# Side chains at the interface of a FliT minibinder

The target is the flagellar protein FliT from Castellaniella sp.

Target sequence: MNSPTHASAPSSPIPEARTLLQYQNIALLSGKMLSLARTYQWDDLLGVYGHYAEAVHDLKDLPSTAPANQHQTRRLLHRTLEHDARLRALLNPEIARLGHLLGHDRRKKSLLRQYGAPQPTPLA

Starting binder sequence: DDDEGFKRFKEAEERYKEKKEKIKKNPSSSSSERDELLYQEADLAFIEAFQEYFEYLLRKRLEELDDD

Predicted starting complex, target first:
Amino acid sequence: MNSPTHASAPSSPIPEARTLLQYQNIALLSGKMLSLARTYQWDDLLGVYGHYAEAVHDLKDLPSTAPANQHQTRRLLHRTLEHDARLRALLNPEIARLGHLLGHDRRKKSLLRQYGAPQPTPLA
Amino acid sequence: DDDEGFKRFKEAEERYKEKKEKIKKNPSSSSSERDELLYQEADLAFIEAFQEYFEYLLRKRLEELDDD
């Protein structure tokens, strides 16, 4: 009796594995955004940010984190939030510098209205 | 809700990409270096405008884990 080697495609992954993989992908994307900002690759940054936003949005359609994955998921979320904080620290002064080079004073409300961004919700 | 914020993000991203492509096809006058700076400023402002929304979503997930 011979079992075939694992050349066949697996069925679907278990649902909890998909959720953990998504958090891993989110952390990777946030790290890539930070790296692109540090190397001034701004055109590439926006594209990666679109993928990041989509990955965060897709979490709502995935099952809750399994108990066995809670520690790793917490680590990934903290890493992602740290990447976001460092990215913000790079973005704010660069936006200000670009505004001075362009000879205008851009107000945050005007940019939000132009692009239709939702008002930020303060963290509790 | 979460779908509303993401729909606004995708609409804004699409409008922004369309404006950027139209400017590239029909560059006005001789200020191509200025146009590049305007694109870069707009890209970063767009990202900044949505950062707090996505951070809020992630912090809600972290809080869910901490509520066991």

All structures and binding effects described here are computed rather than measured.

## Along the binder's second helix

Predicted binding strength for the R34S/A45W variant is level with that of the starting design, our baseline. Binder R34 lies against target L102 and hydrogen-bonds to its backbone, whereas the short serine only grazes it. Binder W45 rests on target I95, which alanine hardly reaches. A loss and a gain may cancel, and neither substitution is kept.

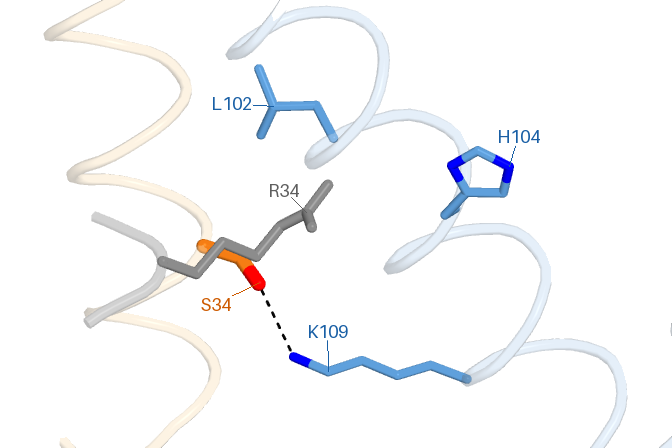
R34S near target L102, H104 and K109, with the old side chain in gray, the new one in orange and target residues in blue. These views use one predicted model apiece and draw its polar contacts as dashes; the text counts only contacts that most of the models share.

Relative to the baseline, K20E/L58V does not alter the modelled association. Binder position 20, on the first helix, gives up only a marginal contact with target D43. Valine at 58 reaches target V56, L77, T80 and L81 just as leucine does, suggesting that a smaller nonpolar group can serve here. The baseline stands.

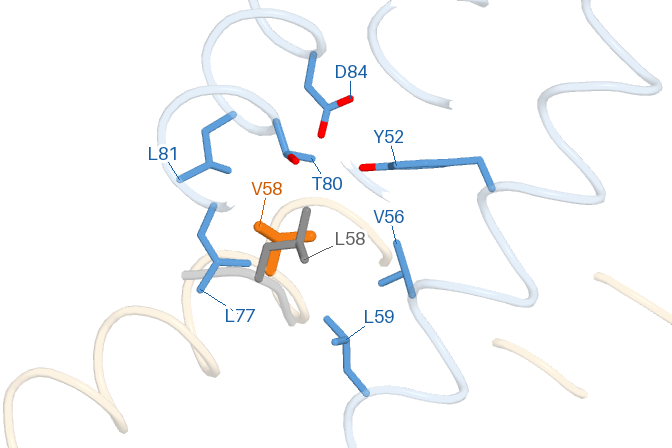
L58V among target V56, L77, T80 and L81.

Computed binding after L38D/E48R/L65Y remains comparable, so the variant is set aside. Binder D38 trades nonpolar contact with target L102 for a salt bridge to target K108. Binder R48 hydrogen-bonds to target N92 but brings its positive charge near target R88, while Y65 bonds to the backbone of target T65. Charge repulsion may offset the new polar contacts.

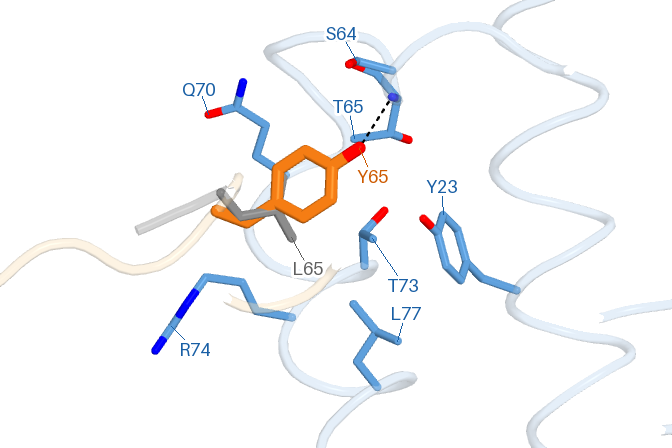
L65Y beside target T65, Q70, T73 and R74.

Per the model, Y53H/L65Q probably leaves recognition of the target intact. Neither residue at binder position 53 makes a lasting contact. Glutamine at 65 keeps leucine's contacts with target T65, T73 and R74 and adds a hydrogen bond to that T65, so this site appears to accept a polar group. Neither substitution is retained.

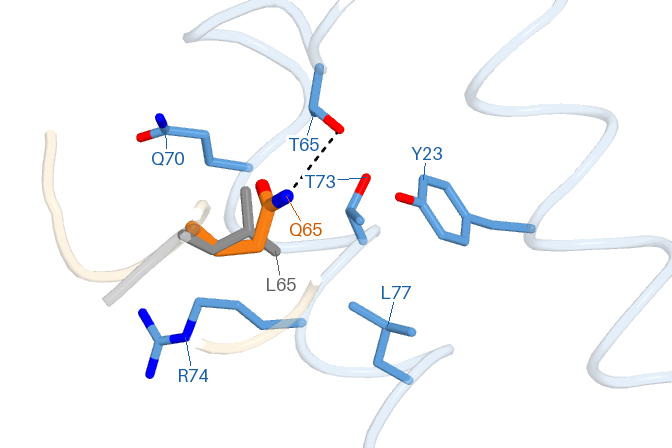
L65Q with target T65, T73 and R74.

If you make E48Y/R61S, expected binding stays put, and so does the baseline. Binder Y48 spreads across target R88, L91, N92 and I95, hydrogen-bonding to the arginine. Serine at 61 still touches target L77 but loses the bond to the backbone of target L59. The effects could balance, or both could be small.

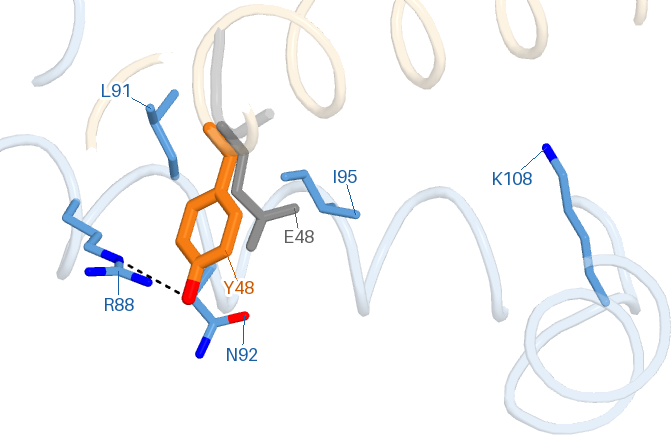
E48Y against target R88, L91, N92 and I95.

With Y53F/R61E, the modelled complex seems just as tightly bound. Binder position 53 again has no stable partner. Glutamate at 61 stays against target L59 and L77 and hydrogen-bonds to target Y23 in place of the L59 backbone, which may help it accommodate the charge reversal. The starting design remains the baseline.

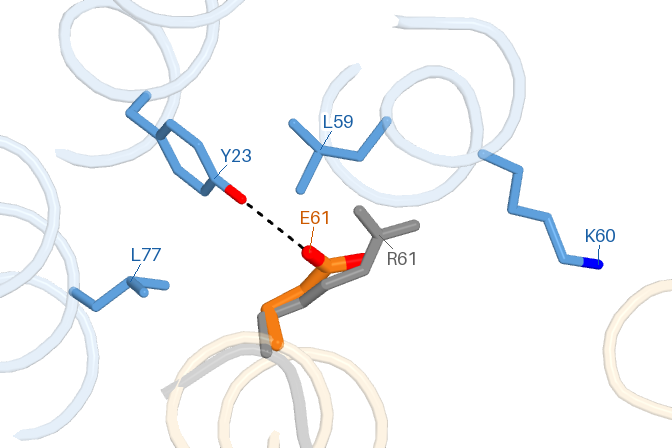
R61E near target Y23, L59 and L77.

## Around target W42 and L46

Predicted binding strength for D43I/F46L is higher than for the baseline. Binder D43 holds a carboxylate against the nonpolar target L46; isoleucine covers that leucine and reaches target W42 too. The smaller residue at binder position 46 largely withdraws from target L46, while binder Y39 gains a hydrogen bond to target D43. Better hydrophobic matching at 43 is a plausible cause, although neither substitution is tested alone. Both enter the baseline.

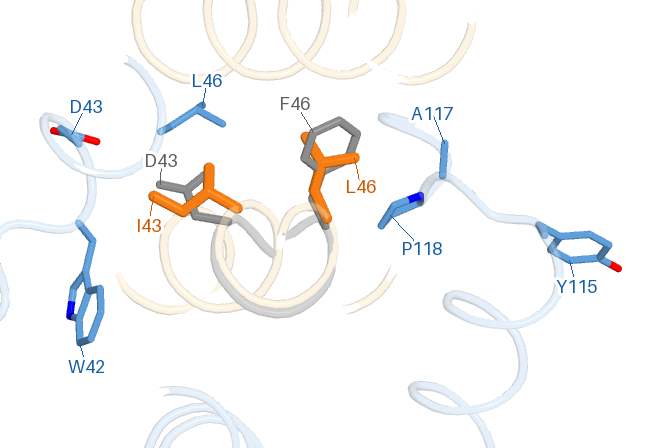
D43I/F46L with target W42, D43, L46 and A117.

Relative to this new baseline, L46R/R61K weakens the computed association and is discarded. Arginine at binder position 46 loses even leucine's faint contacts, while lysine at 61 preserves the interactions with target L59. Nearby, binder E13, Y39 and Q40 lose contacts with target L46, D43 and W42, respectively, so disturbance of this patch may be responsible.

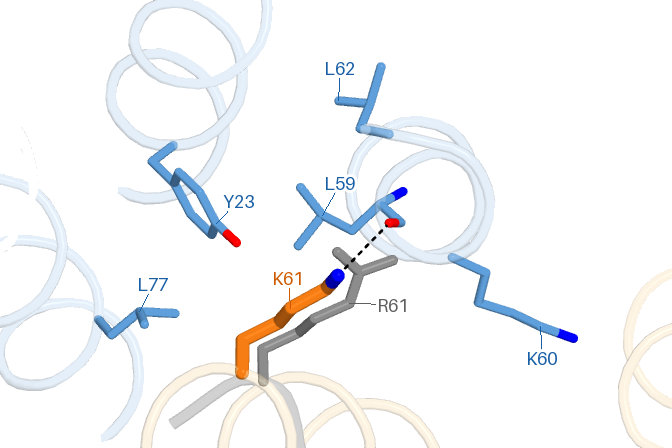
R61K beside target Y23, L59 and K60.

Predicted binding after Q40M/E52Q/D66A remains comparable. Binder M40 keeps the contact with target W42 and extends to target L98, and position 52 still only brushes target R88. Alanine at 66 cannot form aspartate's salt bridge with target R74. Added nonpolar contact may compensate for that loss, and the baseline is unchanged.

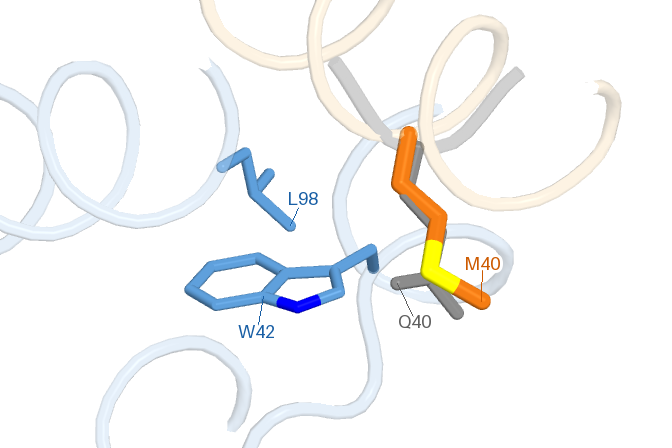
Q40M with target W42 and L98.

## The target helix from Y49 to L59 and its neighbors

Per the model, F6T/Q51E probably impairs recognition, and the pair is dropped. The ring of binder F6 spans target A53, E54 and H57, but threonine reaches only the histidine. Binder Q51 hydrogen-bonds to target D84; glutamate bonds to target Y49 instead and sets a negative charge beside that aspartate. Lost coverage and repulsion could both contribute.

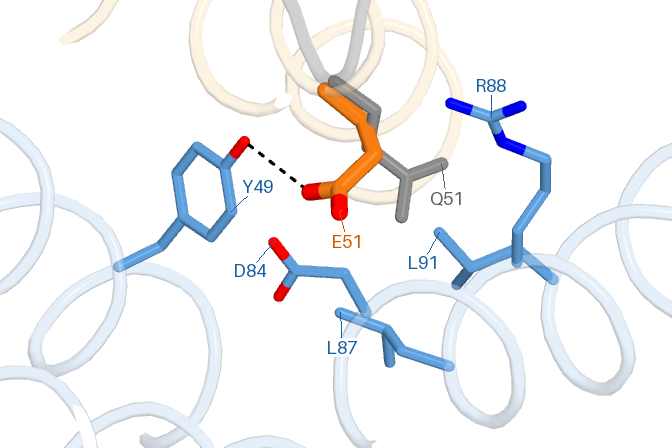
Q51E near target Y49, D84 and R88.

Make L38W/F50M/L58W, and expected binding holds steady. Binder W38 stays on target L102, and position 50 moves from target A117 to Y49. The bulky W58 newly reaches target I26 and L59 and hydrogen-bonds to target Y52. However, the binder shifts and its F6 loses contact, perhaps cancelling the local gains. None of these is kept.

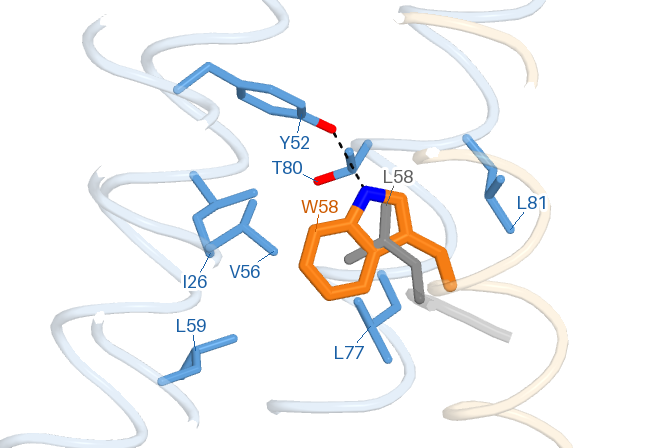
L58W among target I26, Y52, V56, L59, L77 and L81.

With R8K/R61L, the predicted complex seems as tightly bound as the baseline, which stays in place. Binder position 8 has no persistent partner in either design. Leucine at 61 cannot hydrogen-bond through its side chain and leaves target L59 for L77. The binder repositions, and its I43 loses target W42; the contacts do not explain why this costs so little.

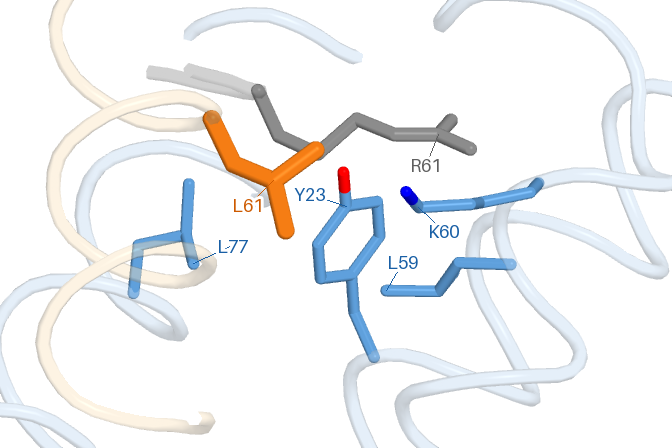
R61L near target L59 and L77.

Computed binding strength for F6M/E48Q/L58M is lower than for the baseline, so the variant is rejected. Binder M6 keeps phenylalanine's partners, and Q48 adds a hydrogen bond to target N92. Methionine at 58, however, loses target V56 and T80, and binder F9 loses target A53. Thinner nonpolar contact may be the cause, but no single substitution can be blamed.

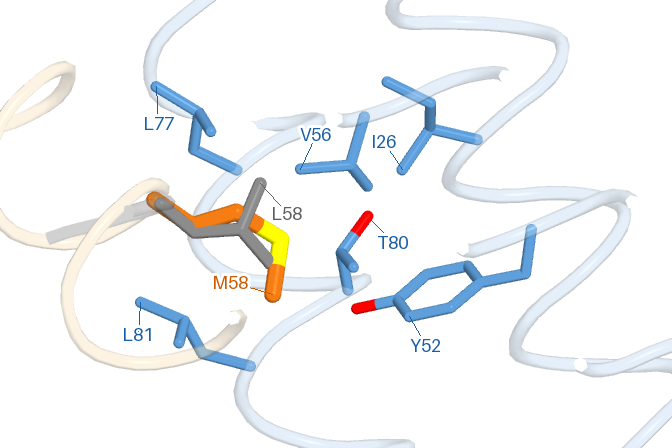
L58M with target V56, L77, T80 and L81.

Relative to the baseline, F9M/L37A weakens the modelled association and is not carried forward. Binder F9 lies over target Y49, G50 and A53, where the small residues leave room for a flat ring; methionine merely skims the alanine. Binder A37 still meets target L102, although binder R34 loses its backbone bond there. Losing the ring is a likely, but unisolated, cause.

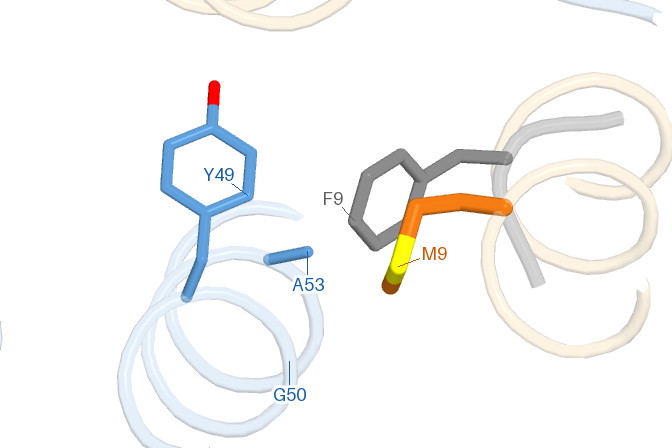
F9M over target Y49, G50 and A53.

Predicted binding after E13D/F50Y deteriorates, leaving the baseline as it is. Aspartate is one methylene shorter than glutamate, and binder position 13 now scarcely reaches target L46. Tyrosine at 50 rests on target A117 as phenylalanine does. These modest contact changes do not clearly explain the result.

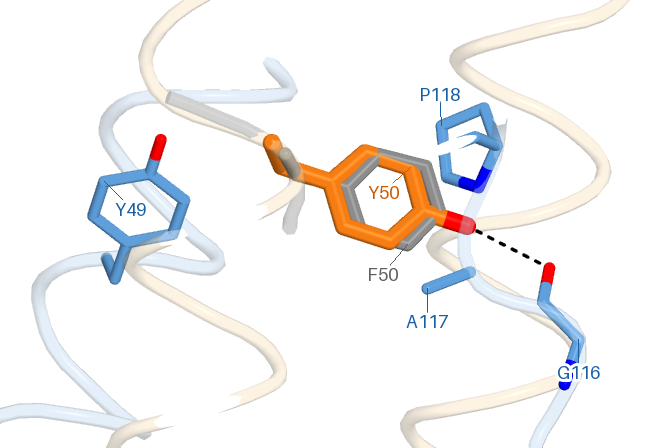
F50Y beside target Y49, A117 and P118.

Per the model, Y16H/F50K/R61N probably impairs recognition. Binder H16 makes fuller contact with target L46, and N61 exchanges the backbone bond to target L59 for a bond to target Y23. Lysine at 50 leaves target A117, and binder Q51 loses target R88. Replacing a ring with a poorly engaged charge at 50 may be costly. The baseline is retained.

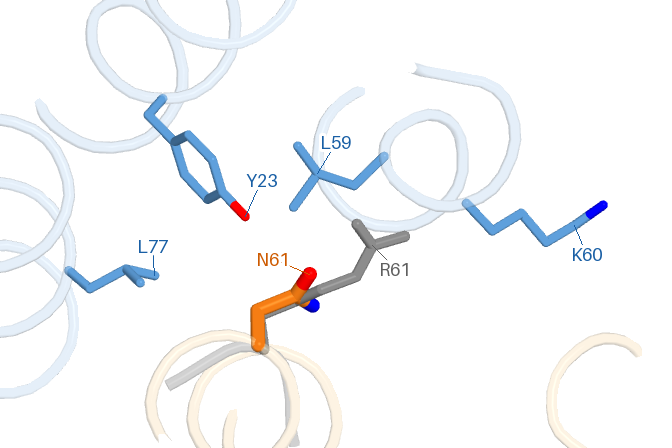
R61N near target Y23 and L59.

If you make F54I/R61G, expected binding stays where it is. Binder I54 keeps target Y52, A53 and V56 but gives up Y49, which binder F50 now covers, possibly in compensation. Glycine at 61 loses the interactions with target L59, again suggesting that they are dispensable. Neither substitution is adopted.

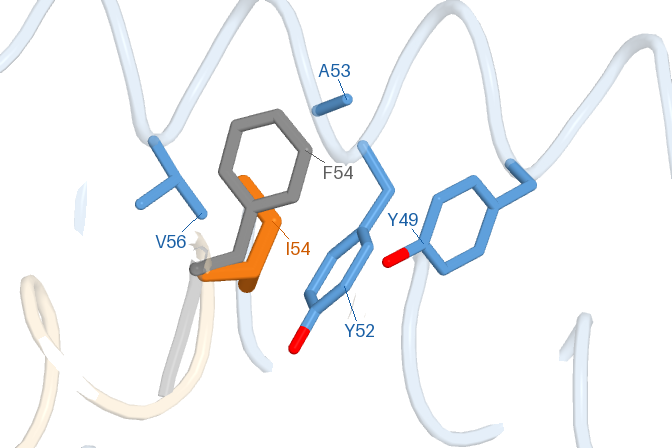
F54I against target Y49, Y52, A53 and V56.

## Target D43 and the loop around target T65

With Y39R/L65T, the modelled complex seems more tightly bound, and both substitutions join the baseline. Arginine at binder position 39 turns a hydrogen bond with target D43 into a salt bridge. Threonine at 65 keeps target R74 but loses target T65 and T73. Since contact shrinks there, the charge pair is the more appealing explanation, though it is not tested separately.

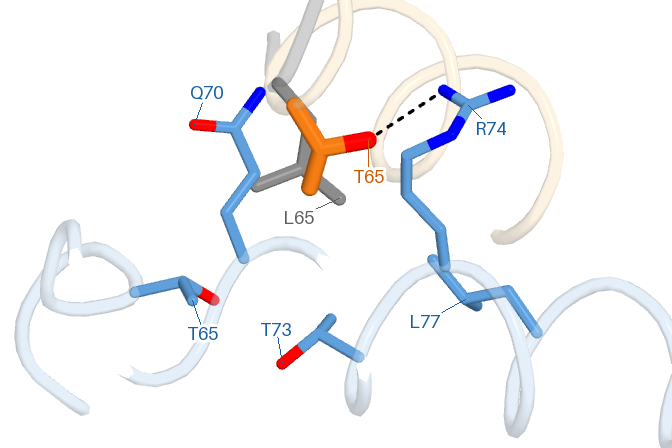
L65T near target T65, T73 and R74.

Predicted binding strength for L44M/F50Y/T65E is higher than for that baseline, and all three are kept. Binder M44 adds target L91 and L98 to its contacts with W42, E94 and I95, and binder Y50 settles on target P118. Binder E65 accepts hydrogen bonds from target Y23 and the backbone of target T65, while binder R61 gains bonds to the backbone of target L62 and P63. Broader nonpolar contact and a polar network along the loop may both help. F50Y also occurs in a variant predicted to bind less well, so its own contribution is uncertain.

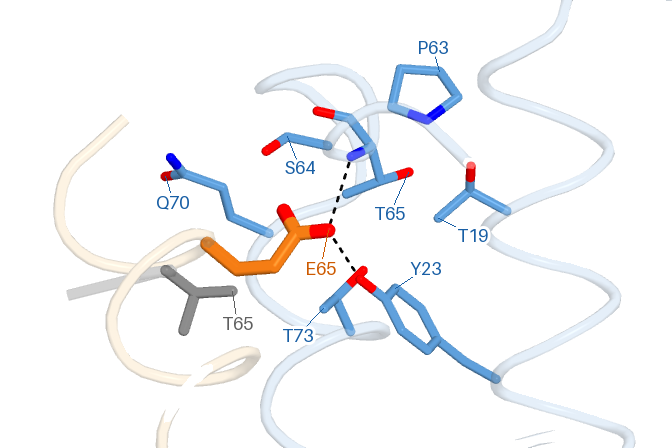
T65E with target Y23, S64, T65 and T73.

## The interface as a whole

The best design carries Y39R/D43I/L44M/F46L/F50Y/L65E relative to the start. It is predicted to bind far better, and its interface is modelled with confidence.

Final binder sequence: DDDEGFKRFKEAEERYKEKKEKIKKNPSSSSSERDELLRQEAIMALIEAYQEYFEYLLRKRLEEEDDD

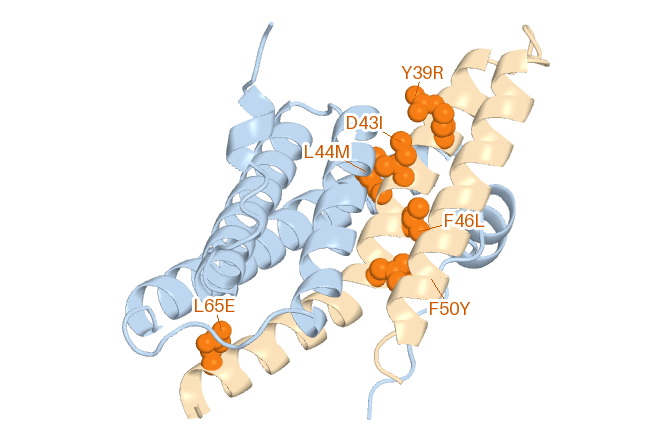
The final complex, with the target in pale blue, the binder in pale orange and side chains that differ from the start as orange spheres.

The predictions favor a long nonpolar face. Aromatic binder residues F6 and F9 cover the target helix from Y49 to H57, while I43, M44 and I47 meet the surface formed by target W42, L46, L91 and I95. Binder positions 54 and 58 continue this face toward target V56 and L81, with some freedom in side-chain size.

Around that face, the favored designs supply matched polar groups: a positive charge at binder 39 for target D43, a neutral amide at 51 near target D84, and a hydrogen-bond acceptor at 65 for target Y23 and the adjacent loop. Binder positions 53 and 61 appear permissive.

The predictions argue against removing the rings at binder 6 and 9, placing an acid at 43 or 51, using methionine at 58, or introducing a positive charge at 46 or 50. Because every variant combines substitutions, each of these preferences remains an inference.